# A nanobody interface with ribosomal protein bS6

## The starting interface

The target is the small ribosomal subunit protein bS6 from Bacillota, and the starting binder is a nanobody. All structures and effects on binding described here are computed estimates that have not been tested by experiment.

Target sequence: MAKVNAKYEAMVVFSLAKGEDAVKELIEKFKAQIEENATLESVDESWGKRKLAYPINDELDGYYVIYTFESTPAYPAEFTRKVNITDGVLRSLVTVK

Starting nanobody: QVQLVESGGGLVQAGGSLRLSCAASGYISSDAGMGWFRQAPGKEREGVAAMLDGLALILYADSVKGRFTISRDKGKNTVYLQMDSLKPEDTATYYCAAIVATPSGVSVRHWGQGTQVTVSS

Folding the sequences together gives this model.
Amino acid sequence: MAKVNAKYEAMVVFSLAKGEDAVKELIEKFKAQIEENATLESVDESWGKRKLAYPINDELDGYYVIYTFESTPAYPAEFTRKVNITDGVLRSLVTVK
Amino acid sequence: QVQLVESGGGLVQAGGSLRLSCAASGYISSDAGMGWFRQAPGKEREGVAAMLDGLALILYADSVKGRFTISRDKGKNTVYLQMDSLKPEDTATYYCAAIVATPSGVSVRHWGQGTQVTVSS
């Protein structure tokens, strides 16, 4: 029978408007949320700060983070919902591996 | 099933221009990315341009910066590659791809069939 759990990659683009310390706090916030609801595999910051292809809220740069985790199919939607209502998040996308 | 159909390839003189098109069909998340890759005979397939506009991200290979432009028509779910100032070394099969960003770079989820671009001197 098909597996309930799958692996997901979530890319989140954080605002730098309140500085890098605020980004670090948000990175850890979502890391902790994933650890509570899924099996976290990695938090990757190698993309880091990048110029946005278009301004978002008059911001020209964003900080790109990829979370990799394993969860039931229900959790990616909940993650997306929480991310979308969080101040300091510019964009997000979750894909199945 | 996602299907990607390239068009616009052909033969062109060096210094000329071509515009490639990629029509996507099937289910693709509105935030999924699209990219262009190319493969010349005897070489590995390489990334040319990538667009994840839902993440405000556009990437170009150094060899094409300033000459190639990736864009999209959201109303038609079509991605374009405008290729200007073409050189013989741009000769390759060009592939449209559905992509995602990963820690190691851009990863391809689905490939198109490819369209041939030949630039003569």

Residues are numbered sequentially along each chain, without an antibody numbering scheme.

The nanobody lies across the target's β-sheet and an adjoining loop. In CDR2, Leu55 rests on the sheet among target Met11, Val13, Arg91, Ser92 and Leu93. Binder Ala56 sits against the loop at target Leu52 and Tyr54, with backbone hydrogen bonds to Ala53 and Tyr64. Binder Leu57 and Leu59 flank target Trp47. CDR3 reaches target Met11, Asp44, Trp47, Ile66 and Thr95, while Asp31 of CDR1 touches target Leu93.

Each candidate mutates the best design so far and is compared with it.

## CDR2 and the edges of the site

With A56I+V106F, predicted binding is greatly reduced, and no reliable binding pose emerges. Binder Val106 makes no steady contact, whereas Ala56 lies close against the target loop. A branched isoleucine may crowd that spot, although the pair does not isolate this effect.

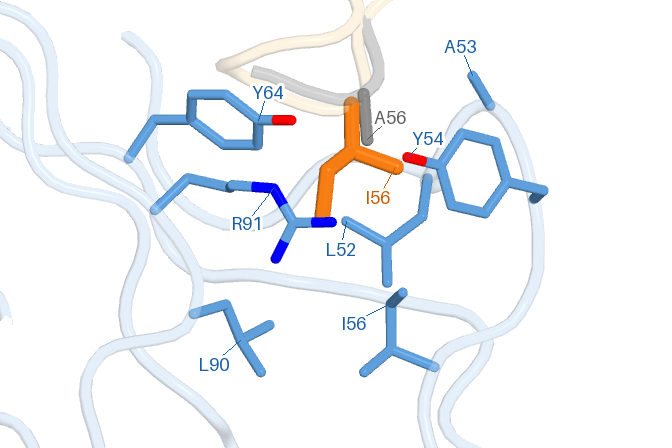
A56I beside target Leu52, Ala53, Tyr54 and Tyr64, with the old side chain in gray, the new one in orange and target residues in blue. Each close-up shows one of several predicted models, with close polar atoms joined by dashes; only those that persist from model to model count as bonds in the text.

S29R+V100A leaves predicted binding essentially unchanged and is not adopted. Binder position 29 has no lasting target contact as serine or arginine. Alanine at 100 gives up the valine's contact with target Thr95, which suggests that this contact is dispensable here.

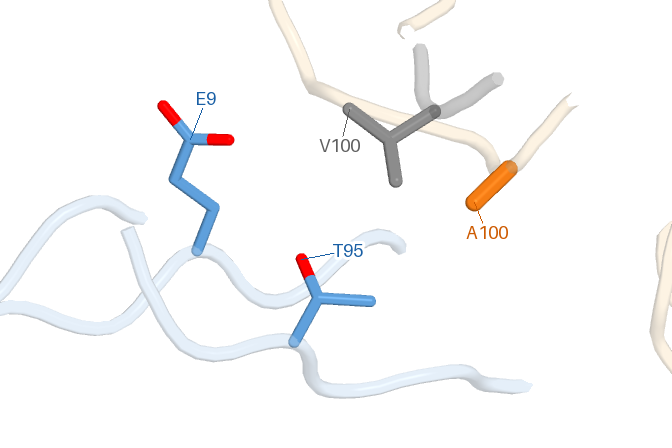
V100A near target Glu9 and Thr95.

The L57M+V100I candidate is expected to be a weaker binder, and its placement is uncertain. Binder Leu57 fits among target Trp47, Arg50 and Tyr64, where a flexible, unbranched methionine may sit less well. The larger side chain at 100, beside target Thr95, could also contribute.

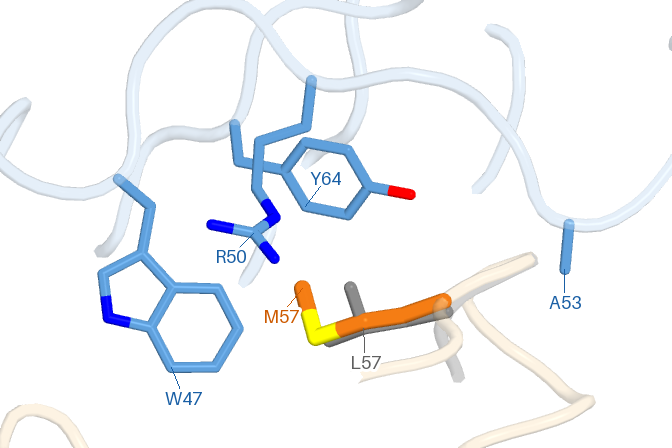
L57M among target Trp47, Arg50 and Tyr64.

A56L alone sharply reduces predicted binding. The model no longer settles on a pose, so here the loss can be assigned to binder position 56. Its backbone hydrogen bonds hold it close to target Ala53 and Tyr64, probably leaving too little room for leucine.

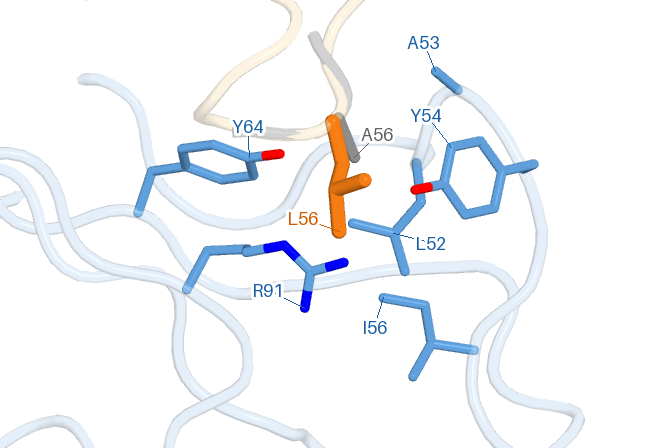
A56L beside target Leu52, Ala53, Tyr54 and Tyr64.

L55N+R109L is expected to bind far more weakly, with no dependable pose. Binder Arg109 only grazes target Glu9, Val96 and Lys97, while Leu55 covers the largely nonpolar patch of Met11, Val13 and Leu93. Placing a polar amide on that patch is the likelier cause. The starting design remains the best so far.

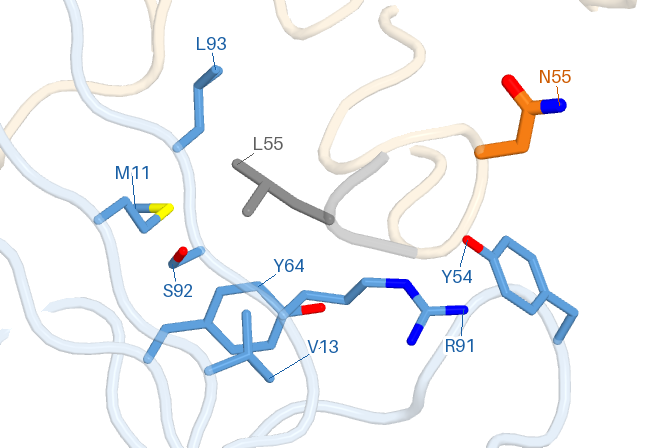
L55N laid onto the earlier design's pose, near target Met11, Val13, Tyr64 and Leu93.

## Charged residues and the Glu9 side of the sheet

With T102R, predicted binding is improved. Binder Thr102 in CDR3 engages the target through a backbone hydrogen bond to Trp47. Arginine keeps that bond and reaches target Glu9, lying against it and forming a salt bridge. A long, positive side chain appears to suit this acidic spot, and the mutation is carried forward.

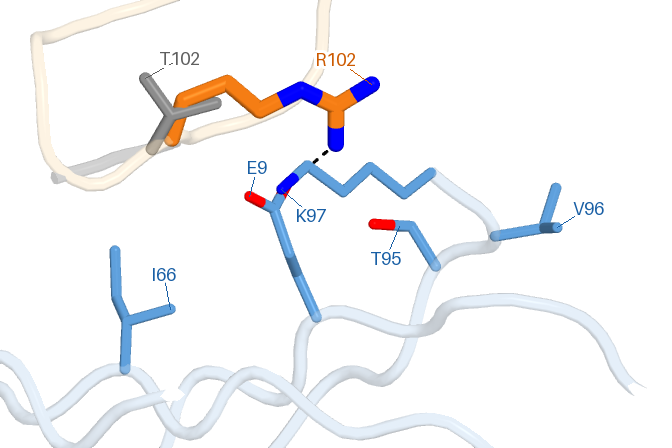
T102R near target Glu9, Ile66, Thr95, Val96 and Lys97.

Adding D53M+R109D reduces predicted binding. Methionine at binder position 53 keeps the backbone hydrogen bond to target Tyr54 and adds nonpolar contact with it. However, Arg109 donates a hydrogen bond to the target's Val96 backbone in the best design so far, and aspartate makes no steady contact there. The Arg102 salt bridge also disappears, as do the contacts of Leu55 with target Val13 and Ala101 with target Met11, although Pro103 picks up Met11. The charge reversal may disturb CDR3, but neither mutation is tested alone.

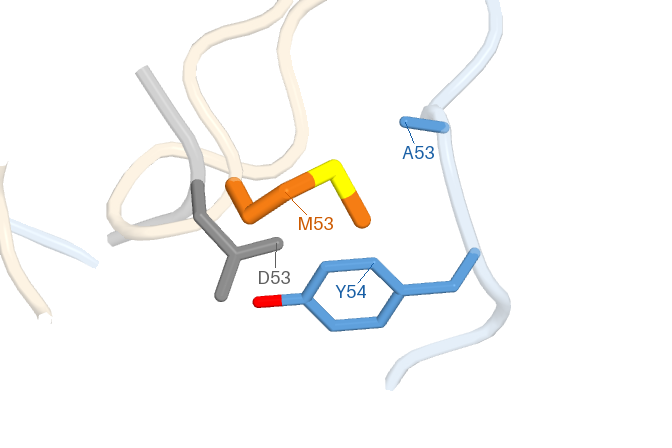
D53M beside target Ala53 and Tyr54.

## CDR2 between Trp47 and the nonpolar patch

L59S is expected to be a much weaker binder, and the model cannot place it with confidence. Binder Leu59 leans on target Trp47. A small, polar serine probably leaves that indole ring poorly covered.

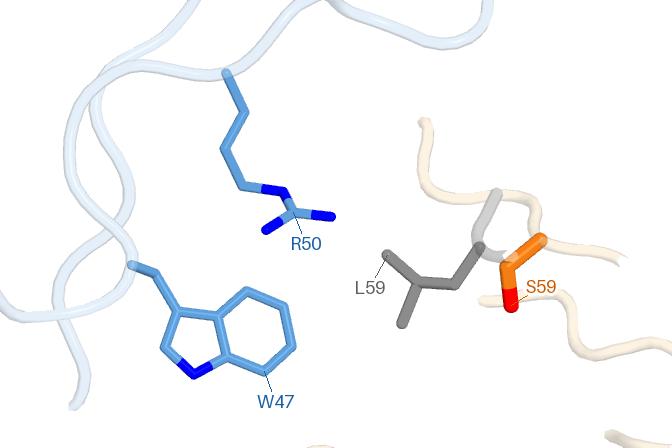
L59S near target Trp47 and Arg50.

Predicted binding is also steeply reduced by L55F+L57I, which yields no trustworthy pose. Both replacements are hydrophobic, but they alter the shapes that meet target Met11 and Leu93 (binder position 55) and target Trp47 and Tyr64 (binder position 57). Hydrophobicity alone seems insufficient.

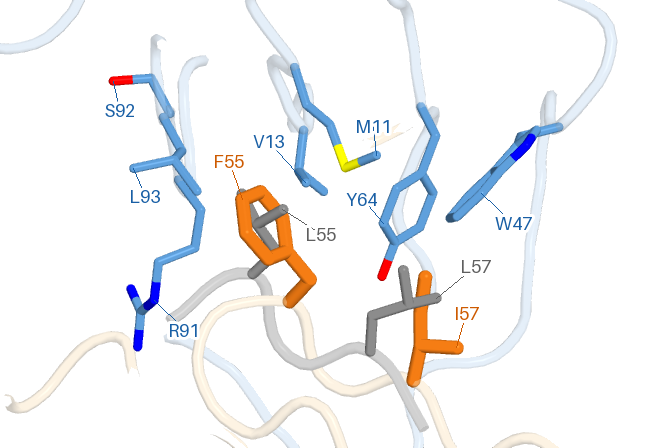
L55F+L57I with target Met11, Val13, Trp47, Tyr64 and Leu93.

For G54Y+A56I, predicted binding is much reduced and the pose is unresolved. Binder Gly54 only brushes target Tyr54 and Arg91, and a tyrosine adds considerable bulk to this turn. Given the A56L result, isoleucine at 56 could explain the loss by itself.

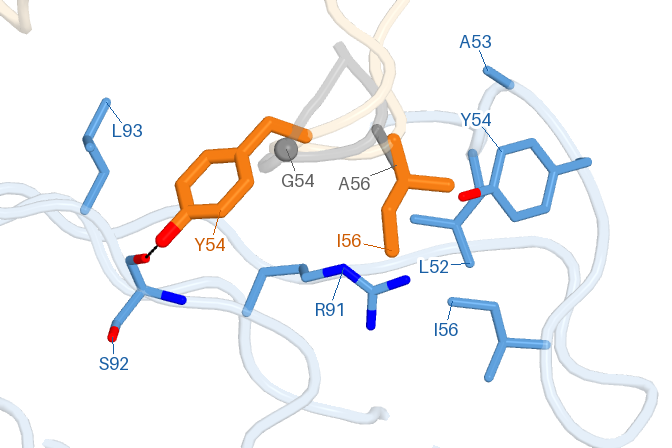
G54Y+A56I near target Leu52, Ala53, Tyr54, Arg91 and Leu93.

L55M+L57D gives a far weaker predicted binder with no well-defined placement. Methionine changes the fit on the patch around target Met11, while aspartate puts a charge where leucine meets the rings of target Trp47 and Tyr64. Shielding a carboxylate from water is costly, though either mutation may be responsible.

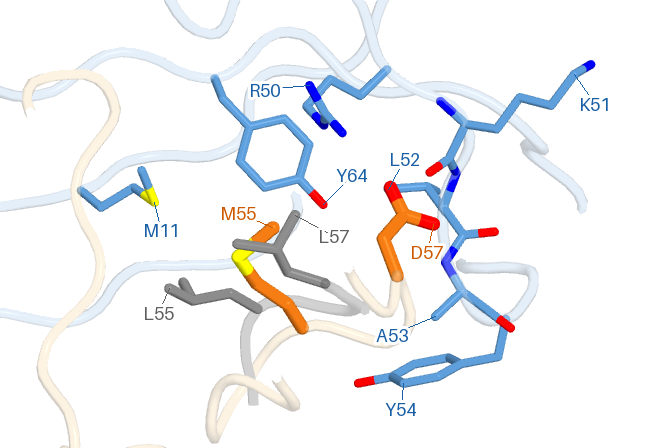
L55M+L57D laid onto the earlier design's pose, near target Met11, Arg50, Tyr54 and Tyr64.

A56D causes a large reduction in predicted binding, again without a credible pose. Aspartate is both larger than alanine and charged, so it is probably ill suited to the confined space beside target Leu52 and Tyr54.

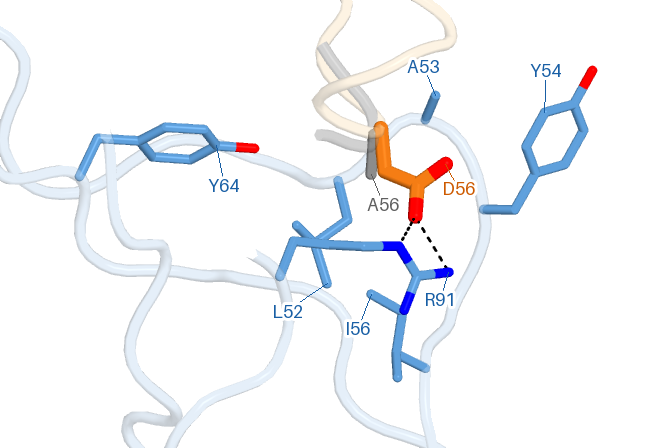
A56D beside target Leu52, Ala53, Tyr54 and Tyr64.

With D31N+A56G, the nanobody is expected to be a much weaker binder, and its position is uncertain. Asparagine removes the charge from a binder residue that touches target Leu93. Glycine removes the methyl group facing the target loop and makes the backbone more flexible. Position 56 may therefore need filling as well as a small size, although D31N clouds that inference.

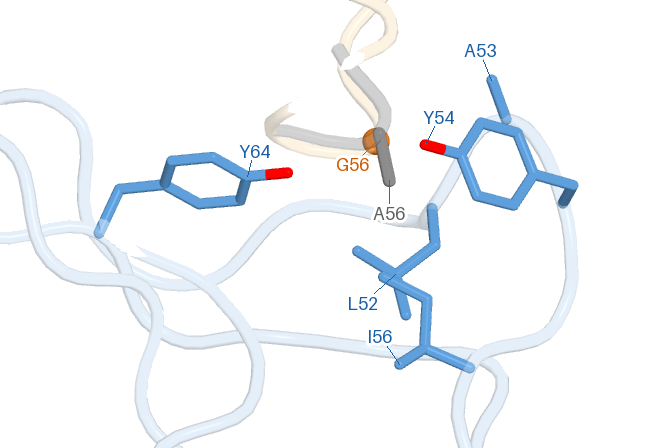
A56G beside target Leu52, Ala53, Tyr54 and Tyr64.

D31E+L55F strongly reduces predicted binding and leaves the complex poorly defined. Glutamate lengthens the binder's acidic side chain, and phenylalanine replaces the leucine on the sheet. Both positions border target Leu93, and this pair cannot separate their effects.

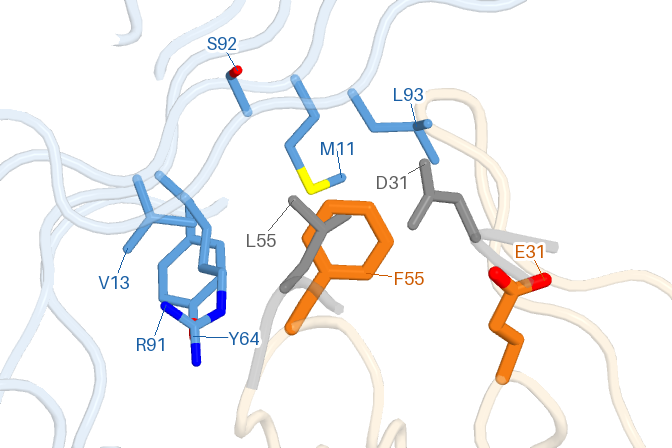
D31E+L55F near target Met11, Val13, Ser92 and Leu93.

L55F on its own is likewise expected to be a far weaker binder, with no convincing pose. It is thus sufficient to explain the losses in both pairs containing it. A broad, rigid ring presumably cannot take leucine's place among target Met11, Val13, Ser92 and Leu93. The T102R design is still the best so far.

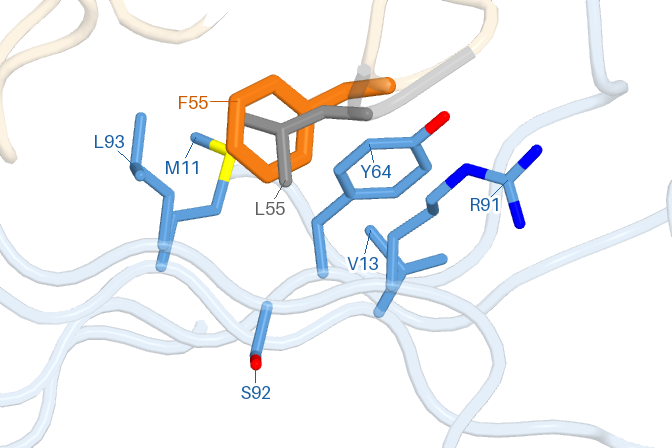
L55F among target Met11, Val13, Tyr64, Ser92 and Leu93.

## CDR3 and its CDR2 neighbours

A101P+P103A improves predicted binding. Proline at binder position 101 keeps the alanine's contact with target Met11 and extends to Leu93. Alanine at 103 gives up target Asp44, retains Ile66 and forms a backbone hydrogen bond to Glu9, plausibly through the amide hydrogen that proline lacks. Between them, Arg102 gains hydrogen bonds to target Thr95 and the Val96 backbone.

Some CDR2 contacts fade, namely those of Leu55 with target Val13 and Ser92 and of Leu59 with target Trp47. Moving the proline appears to seat CDR3 well enough to outweigh this, and both mutations are kept.

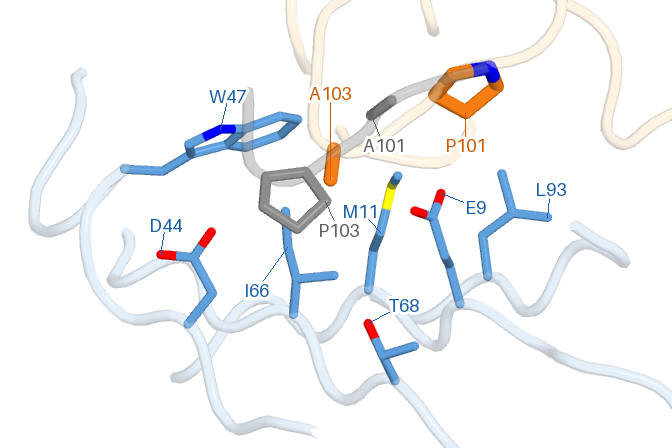
A101P+P103A near target Glu9, Met11, Asp44, Ile66 and Leu93.

G54A+I99G is expected to be a stronger binder. Alanine at binder position 54 makes only glancing contact with target Tyr54, Arg91 and Leu93, and position 99 has no steady contact before or after. Elsewhere, binder Leu55 regains target Ser92, Leu57 meets target Arg50, and Ile58 forms a backbone hydrogen bond to Arg50, while Pro101 loses target Met11. The mutated residues' own contacts do not explain the gain, which may come from a change in loop shape. The pair is carried forward.

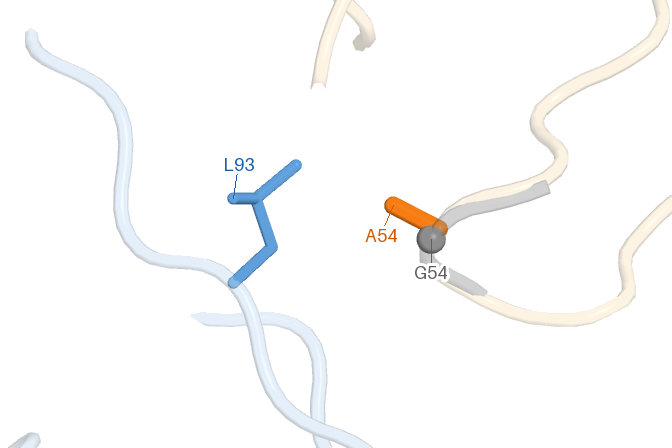
G54A near target Leu93.

With R102P, predicted binding is greatly reduced. The arginine's hydrogen bonds to target Thr95 and Val96 vanish, and proline merely skims target Trp47. Binder Val100 also loses target Thr95, and Leu57 and Ile58 lose target Arg50. Proline cannot donate hydrogen bonds, and a second rigid residue next to Pro101 probably distorts the loop.

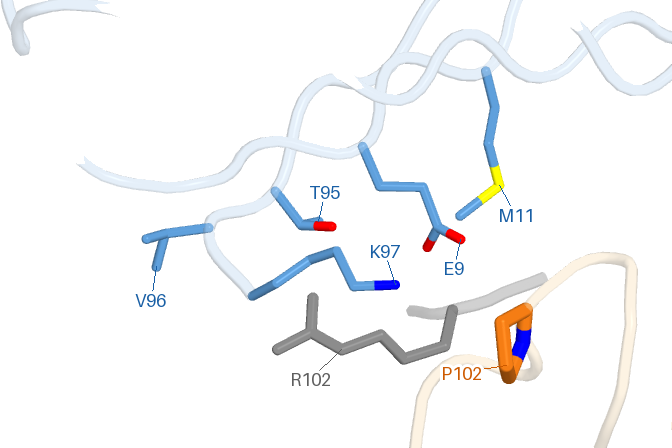
R102P near target Glu9, Met11, Thr95 and Val96.

I58V+P101S is expected to be a much weaker binder. Binder Ile58 contacts target Ala53 and hydrogen-bonds to Arg50, whereas valine hardly reaches either. Serine at 101 loses the proline's contact with target Leu93 and only brushes Thr95, from which Val100 also withdraws. Binder Arg102 trades its hydrogen bonds to target Thr95 and Val96 for a Glu9 salt bridge and contact with Ile66. That salt bridge apparently cannot compensate for looser contacts in both loops, and the share of each mutation is unknown.

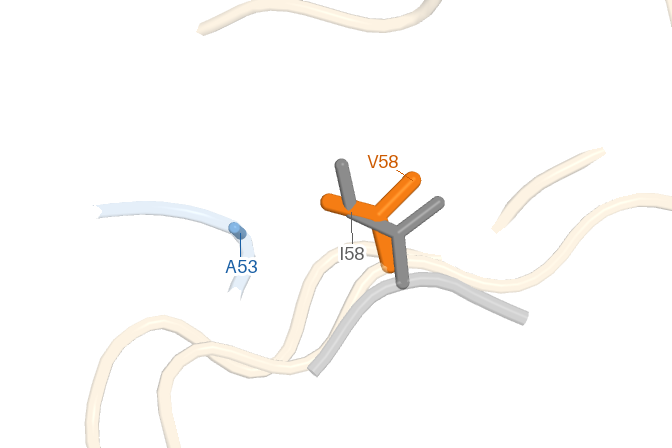
I58V beside target Ala53.

## The interface as a whole

The best design overall carries G54A+I99G+A101P+T102R+P103A. It is expected to be a much stronger binder than the starting nanobody, and its interface is modelled with confidence.

Final nanobody: QVQLVESGGGLVQAGGSLRLSCAASGYISSDAGMGWFRQAPGKEREGVAAMLDALALILYADSVKGRFTISRDKGKNTVYLQMDSLKPEDTATYYCAAGVPRASGVSVRHWGQGTQVTVSS

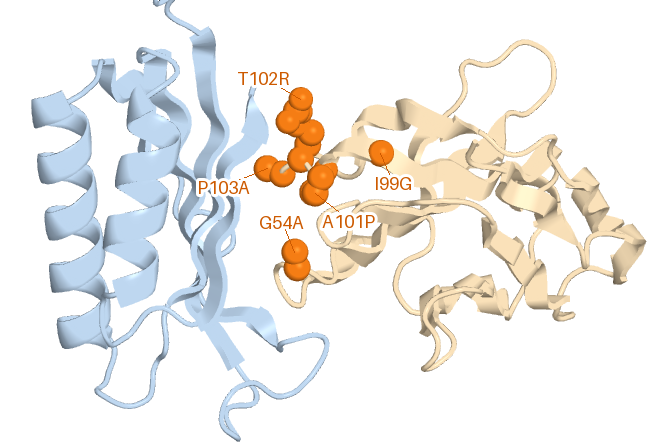
The final complex, with the target in pale blue, the binder in pale orange and side chains that differ from the start as orange spheres.

The predictions favor keeping binder residues 55 to 59 intact. The patch of target Met11, Val13 and Leu93 suits leucine at 55, and the target loop at Leu52 to Tyr54 suits a small alanine at 56 with its backbone hydrogen bonds. Leucines at 57 and 59 cover target Trp47, and Ile58 meets target Arg50 and Ala53, although the evidence for 57 and 58 comes only from paired mutations.

In CDR3, the predictions favor Pro101, Arg102 and Ala103 together. These provide a nonpolar ring against target Leu93, a long hydrogen-bond donor for target Thr95 and Val96, and a backbone amide available to target Glu9. Ala54 and Gly99 are favored as a pair, while positions 29 and 100 appear to allow some variation.

The changes to avoid are phenylalanine at 55, bulk or charge at 56, serine at 59 and proline at 102. Polar replacements at 55 or 57 and an acidic residue at 109 also look unfavorable, though each is seen only alongside another mutation.